The surface we are looking at is a stretch of short strands and loops, where exposed aromatic rings lie among acidic side chains and a few basic ones. It belongs to UDP-3-O-[3-hydroxymyristoyl] glucosamine N-acyltransferase from Microbacterium, and across it lies a 67-residue minibinder, two helices joined by a loop.

Here is the target, possibly a single domain of the enzyme: MGKNYVDIENERGETLRYRKHSNGRGLIAHGAKVHASAMIEAGAYIEPGAHVGAGARIGHGVWVEHDATIGPDVLIAPHAHIASQAAIGAGAKIGVRTYIGERAQVAIGSLIGDDETIQDGEHVATDRRGLRLAA

And here is the binder we start with: MKKKKKKEKVEKMEKRMKKRLNHLLRVIKHFEQAGDDDPDSKKLIKEAFENFLHSIKKFIEIVKKLK

Structure prediction before any mutation:
Amino acid sequence: MGKNYVDIENERGETLRYRKHSNGRGLIAHGAKVHASAMIEAGAYIEPGAHVGAGARIGHGVWVEHDATIGPDVLIAPHAHIASQAAIGAGAKIGVRTYIGERAQVAIGSLIGDDETIQDGEHVATDRRGLRLAA
Amino acid sequence: MKKKKKKEKVEKMEKRMKKRLNHLLRVIKHFEQAGDDDPDSKKLIKEAFENFLHSIKKFIEIVKKLK
Repeated sequence: MGKNYVDIENERGETLRYRKHSNGRGLIAHGAKVHASAMIEAGAYIEPGAHVGAGARIGHGVWVEHDATIGPDVLIAPHAHIASQAAIGAGAKIGVRTYIGERAQVAIGSLIGDDETIQDGEHVATDRRGLRLAA
Repeated sequence: MKKKKKKEKVEKMEKRMKKRLNHLLRVIKHFEQAGDDDPDSKKLIKEAFENFLHSIKKFIEIVKKLK
């Protein structure tokens, strides 16, 4: 009998259970909440406690760590890394290989470019062209 | 104060490097445990490794600038 889940050991020695998302082949951990309309591409991991809103698109090779919140209609480009408890506002766009630090907050509609590093706890807002707004 | 900023920058980059390593290890364990042998699986491992190497290169660059 084939299983409809996969068990993967994490770096702390814990075994986490994942299922493939119905809209895309990305892996959704038990305890994550992902809207059915969100697209989770193959090679992406959505960890326990993470939330992914309607219409979001999570690219190939993206890692969304535990308890991160991805707002509706967010676009996350391939190989981006969304660290634990980070919050990505609705409609934001995250570039290729970009790191969003633990507990960082990205404002609604912001454009974060490729290969960027947003520090832990940083609050970032950009205009529609991706220019950082003054804090 | 310059030394404090440089130390924090090194620690931040070291953390990013460790995150990339953990991701690579997760991807490797996924395919080892799932028995998946499709071409996308091999591509994902290669990409994770390349991203890890990239993070090491950035770390080395930061360390060199502290001198």

Nothing here comes from an assay: every structure and every outcome is a model's prediction.

The binder's first helix makes most of the contact, running from Lys12, beside the target's Gln119, to His30, beside the target's Ile8 and Tyr45. We compare each mutant with the best design so far, which I'll call the baseline.

We begin with asparagine in place of the binder's Gln33, a first-helix residue that only grazes the target's Asp7 and Ile8. The mutant ranks about the same. The shorter amide forms a hydrogen bond to the backbone of Asp7, perhaps too exposed to water to count for much, and we keep glutamine.

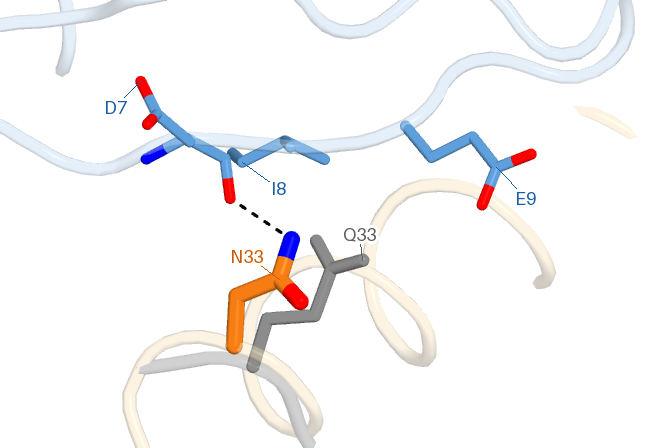
Asparagine in place of Gln33 near the target's Asp7, Ile8 and Glu9, with the old side chain gray, the new one orange and target residues blue. Each close-up shows one of several predicted models, with close polar atoms joined by dashes; the discussion ignores those that don't recur across predictions.

On the second helix, take phenylalanine in place of Leu44, which rests on the target's Gly43. Predicted affinity increases. The ring covers the target's Ala42 as well as Gly43, and such small residues probably leave a flat patch that suits a broad side chain. Phe44 joins the baseline.

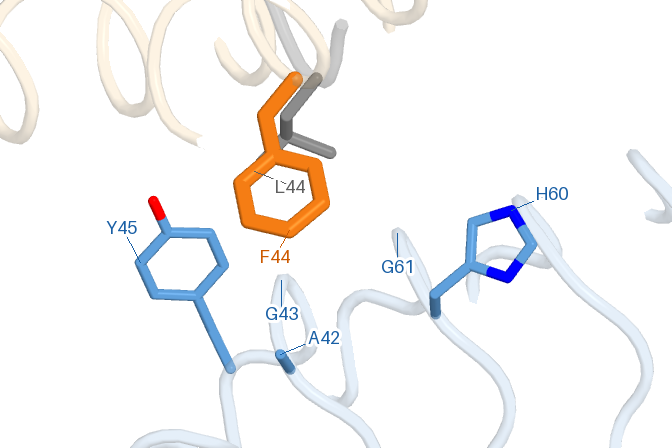
Phenylalanine in place of Leu44, with the target's Ala42, Gly43 and His60.

Now consider phenylalanine in place of Arg20, which reaches from the first helix to hydrogen-bond with the backbone of the target's His79. This mutant is inferior by the score. The ring finds the target's Trp63 but cannot make that bond, and the binder's Lys15 loses its salt bridge to the target's Asp120. Giving up a positive charge near so many acids may be the cost.

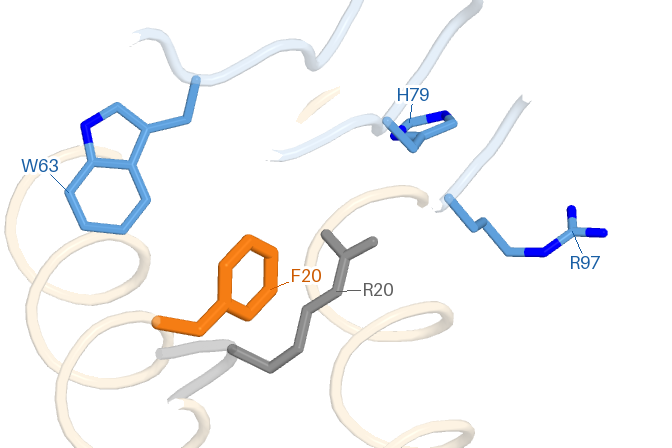
Phenylalanine in place of Arg20, with the target's Trp63, His79 and Arg97.

Three changes come together next: glutamate in place of Arg16, asparagine in place of Arg20, and asparagine in place of Asp40. On the first helix, Arg16 lies against the target's Tyr99 and Arg20 bonds to its His79, while Asp40, in the loop, pairs with its Arg25. The combination ranks worse. Glu16 keeps the Tyr99 contact and hydrogen-bonds to the target's Thr117, but Asn20 only skims the target's His81, and Asn40 has no lasting partner. The lost polar links may matter, though we cannot single out one change.

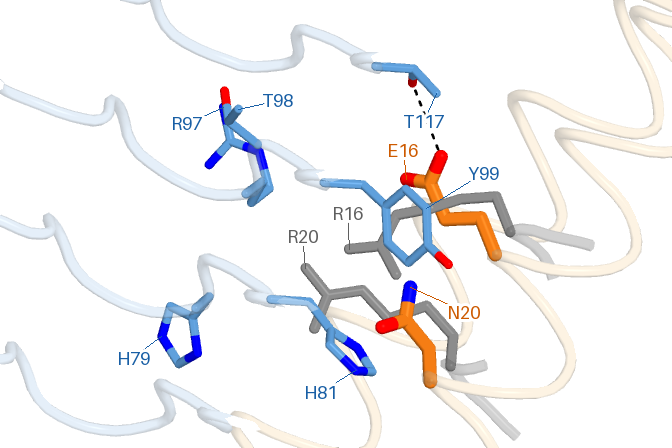
Glutamate in place of Arg16 and asparagine in place of Arg20, with the target's His79, His81, Tyr99 and Thr117.

What about lysine in place of Arg26? This first-helix arginine touches the target's Ile8, Asn10 and Tyr45, hydrogen-bonds to its Tyr18, and forms salt bridges with its Glu11 and Glu47. The mutant is superior by the score. Lysine keeps Tyr18, Tyr45 and Glu47 and adds the target's Trp63, so a slimmer cation may fit better among these rings. Elsewhere, the binder's Asp36 gains a salt bridge to the target's Lys20, and Phe44 reaches the target's His60. We carry Lys26 forward.

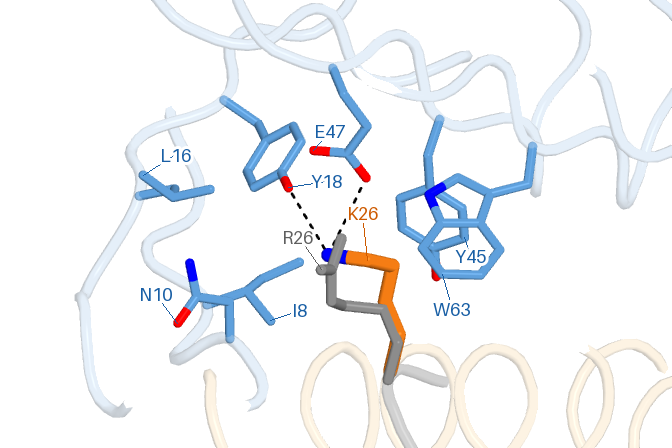
Lysine in place of Arg26, with the target's Tyr18, Tyr45, Glu47 and Trp63.

One residue along, we have glutamine in place of Val27, which sits against the target's Tyr45. Predicted affinity decreases sharply. Glutamine still touches Tyr45 and hydrogen-bonds both to it and to the backbone of the target's Gly43, while the binder's Asp36 loses its bridge. Burying an amide means stripping away its water, and the new bonds probably fail to repay that cost.

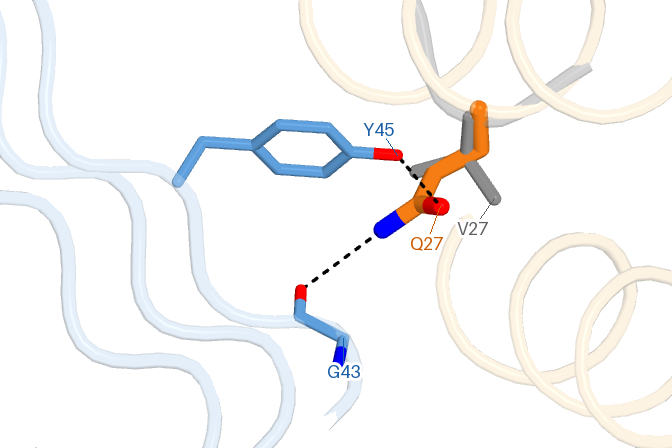
Glutamine in place of Val27, with the target's Gly43 and Tyr45.

Over on the second helix comes lysine in place of Ser55, which has no stable contact with the target. The mutant ranks worse. Lysine reaches the backbone of the target's Arg97, but the binder's Lys15, Arg20 and Asn22 each lose a contact, even as its Lys19 and His23 gain some. The new bond may tug the first helix into a less favorable seat.

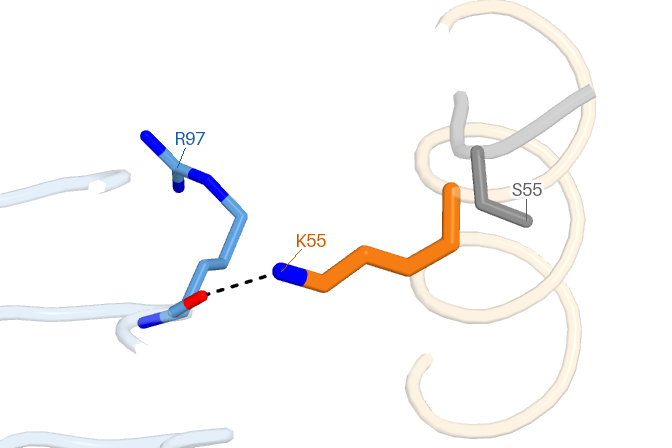
Lysine in place of Ser55, with the target's Arg97.

Next is leucine in place of Lys19, a first-helix residue that forms salt bridges with the target's Glu65 and Glu102. By the score, this one is far inferior. Leucine settles against the target's His81 and Tyr99, but both bridges are gone, as is the one from the binder's Asp36. Hydrophobic contact seems a poor substitute for a positive charge between two carboxylates.

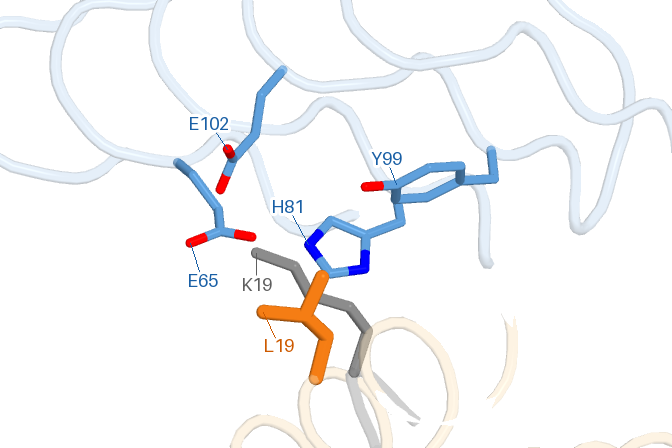
Leucine in place of Lys19, with the target's Glu65, His81, Tyr99 and Glu102.

A turn further on, try arginine in place of Asn22, which leans on the target's Trp63. Predicted affinity is essentially unchanged. Arginine holds on to Trp63 and adds a salt bridge to the target's Glu11, while the binder's Asp36 loses its own. The gains and losses may simply cancel, and Asn22 stays.

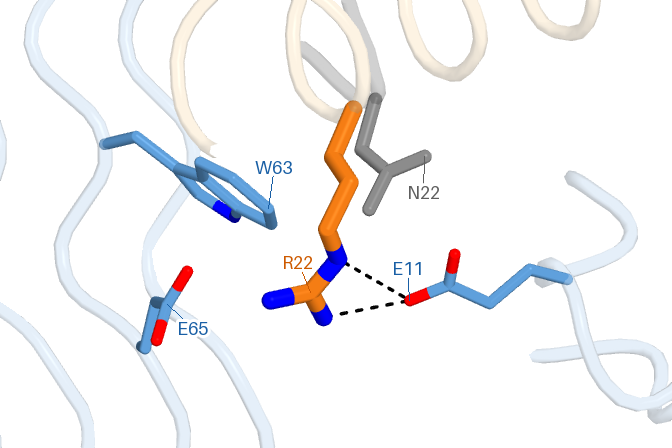
Arginine in place of Asn22, with the target's Glu11, Trp63 and Glu65.

In the binder's loop we have tyrosine in place of Asp40, which in this baseline only brushes the target's Arg25. This ranks worse. Tyrosine makes just glancing contact with the target's Arg25 and Ala42, and the Asp36 bridge disappears again. A loop facing basic target residues plausibly benefits from its negative charge, which would also fit the earlier mutant containing Asn40.

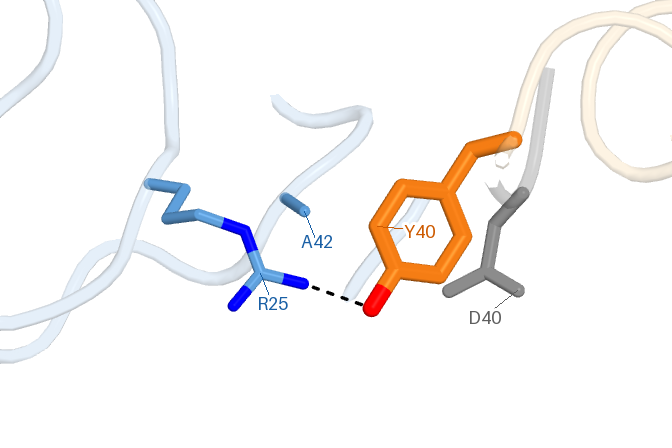
Tyrosine in place of Asp40, with the target's Arg25 and Ala42.

Back on the first helix, consider tryptophan in place of His30. The histidine nestles against the target's Ile8, Leu27 and Tyr45, and hydrogen-bonds to that tyrosine. We see a large decrease in predicted affinity. Tryptophan touches the target's Val6 and Ile8, the bond to Tyr45 is lost, and the whole binder shifts. The double ring is probably too bulky to sit as histidine does.

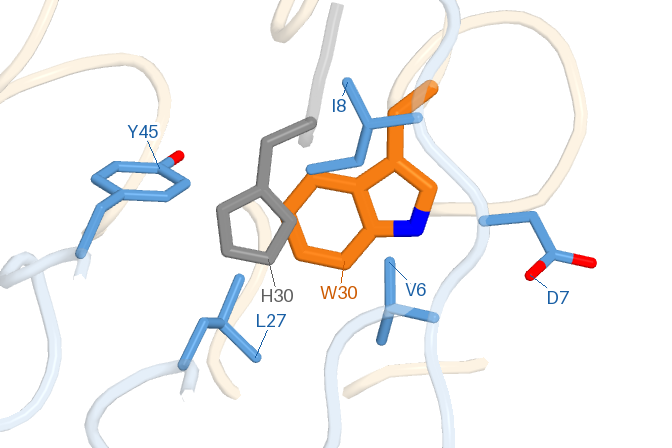
Tryptophan in place of His30, with the target's Val6, Ile8, Leu27 and Tyr45.

Another mutant combines arginine in place of Lys19, lysine in place of Arg20, and glutamate in place of Asp36. Beforehand, Lys19 bridges the target's Glu65 and Glu102, Arg20 bonds to its His79 and His81, and Asp36 pairs with the target's own Lys20. The result ranks far worse. Arg19 retains both bridges and adds a hydrogen bond to the target's Tyr99, but the new lysine hardly reaches His81, and Glu36 finds no regular partner. Every charge is preserved, so side-chain length and shape presumably matter, though we cannot say where.

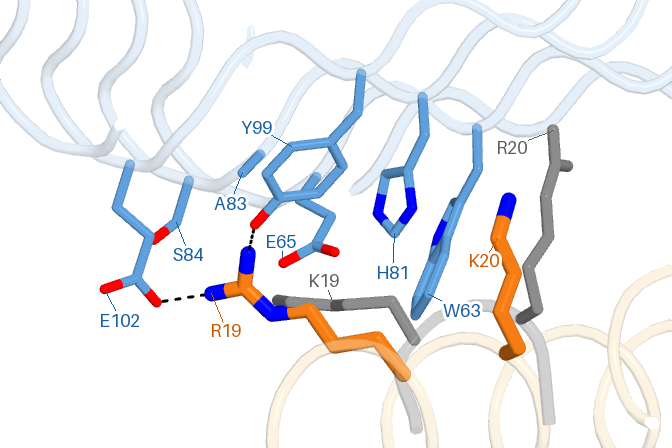
Arginine in place of Lys19 and lysine in place of Arg20, with the target's Glu65, His81, Tyr99 and Glu102.

Now take one of those changes alone, lysine in place of Arg20, the residue bonded to the target's His79 and His81. The mutant is about level by the score, so arginine stays. Lysine makes only faint contact with His79, which suggests that a long, positive side chain matters more here than the particular hydrogen bonds. It also points to the other two changes, or the combination, as the source of the previous drop.

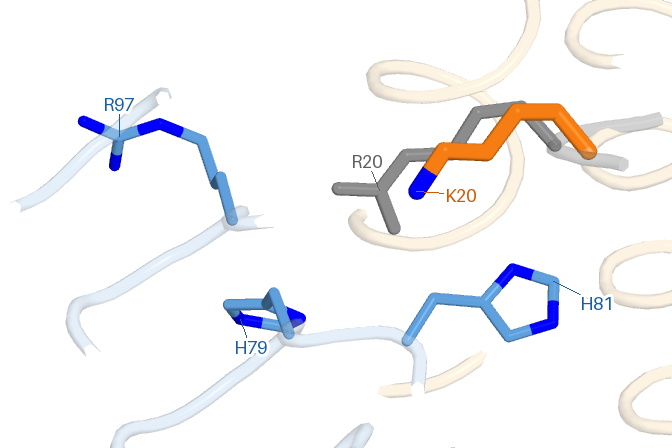
Lysine in place of Arg20, with the target's His79, His81 and Arg97.

Then we have phenylalanine in place of both His23 and His30, with lysine in place of the binder's Glu47. His23 lies against the target's Trp63 and His81, His30 against its Ile8, Leu27 and Tyr45, and Glu47, on the second helix, against its His79. Predicted affinity decreases greatly. The model cannot place this binder with any certainty, so we have no contacts to explain the result.

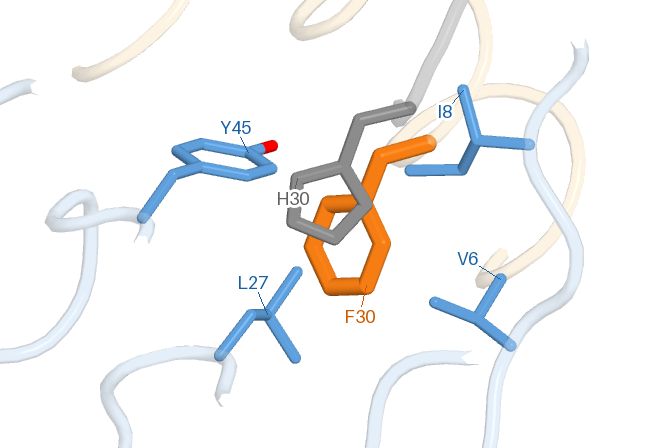
Phenylalanine in place of His30, with the target's Val6, Ile8, Leu27 and Tyr45.

The next mutant has valine in place of Arg16, methionine in place of Lys19, and phenylalanine in place of His30. Here Arg16 contacts the target's Arg97, Tyr99 and Thr117, Lys19 holds its two glutamates, and His30 bonds to its Tyr45. It is far inferior by the score. Against the target, Val16 meets Thr117, Met19 meets His81 and Tyr99, and Phe30 meets Val6, Ile8 and Leu27. All three have lost their hydrogen bonds or salt bridges, a likely cost that we cannot divide among them.

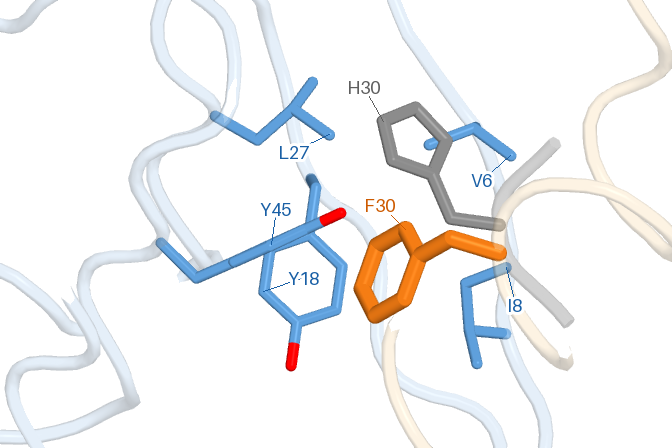
Phenylalanine in place of His30, with the target's Val6, Ile8, Tyr18, Leu27 and Tyr45.

Consider now isoleucine in place of both Lys12 and Leu25 on the first helix, with arginine in place of His54 on the second. Lys12 rests on the target's Gln119, and the other two have no consistent target contact. This mutant ranks better. Ile12 still touches Gln119, Ile25 stays off the interface, and Arg54 lies against the target's Arg97 despite their like charges. These contacts don't explain the gain, and all three changes enter the baseline together.

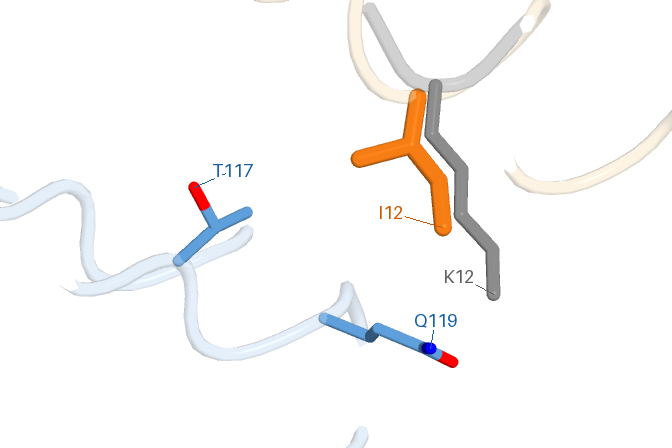
Isoleucine in place of Lys12, with the target's Thr117 and Gln119.

On this baseline we revisit phenylalanine in place of Arg20, which still bonds to the backbone of the target's His79. Predicted affinity decreases steeply. The ring now lies on the target's His81, the binder shifts, and its Asn22 and Lys26 come away from the target's Trp63. Once more, the position appears to prefer a flexible cation to a rigid, uncharged ring.

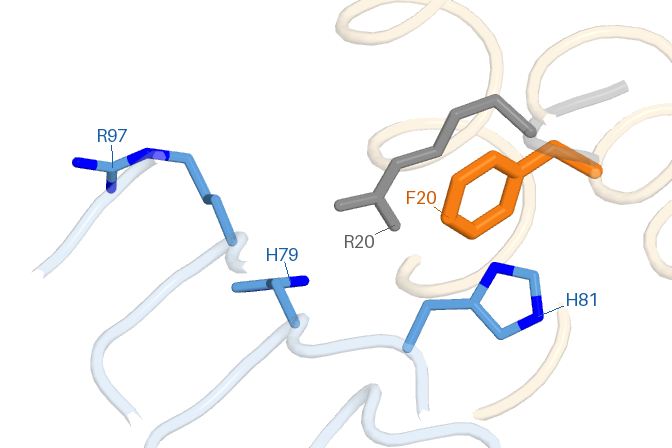
Phenylalanine in place of Arg20, with the target's His79, His81 and Arg97.

The best design overall therefore carries Ile12, Ile25, Lys26, Phe44 and Arg54. It ranks far better than the start, and its interface is predicted with confidence.

Here is its sequence: MKKKKKKEKVEIMEKRMKKRLNHLIKVIKHFEQAGDDDPDSKKFIKEAFENFLRSIKKFIEIVKKLK

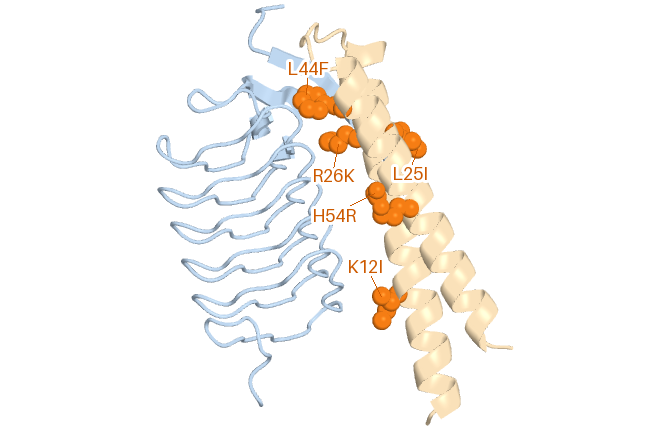
The whole final complex, with the target pale blue, the binder pale orange and the side chains that differ from the start as orange spheres.

So what does this target want from a binder? The predictions favor a first helix that brings positive charges to the target's acids and rings: lysine at 19 between Glu65 and Glu102, arginine or lysine at 20 near His79, and lysine at 26 reaching Glu47 past Tyr45 and Trp63. Beside the target's Tyr45, they favor a compact, nonpolar valine at 27 and a hydrogen-bonding histidine at 30. They also favor an acidic binder loop facing the target's Lys20 and Arg25, and phenylalanine at 44 over its Ala42 and Gly43. The binder's Ile12, Ile25 and Arg54 are supported only as a set.

The predictions argue against hydrophobic replacements at 19 or 20, glutamine at 27, a larger ring at 30, tyrosine at 40 and lysine at 55. On this surface an extra hydrogen bond or salt bridge is no guarantee of a better rank, and the single changes the predictions favor keep a position's charge or hydrophobic character while refining its shape.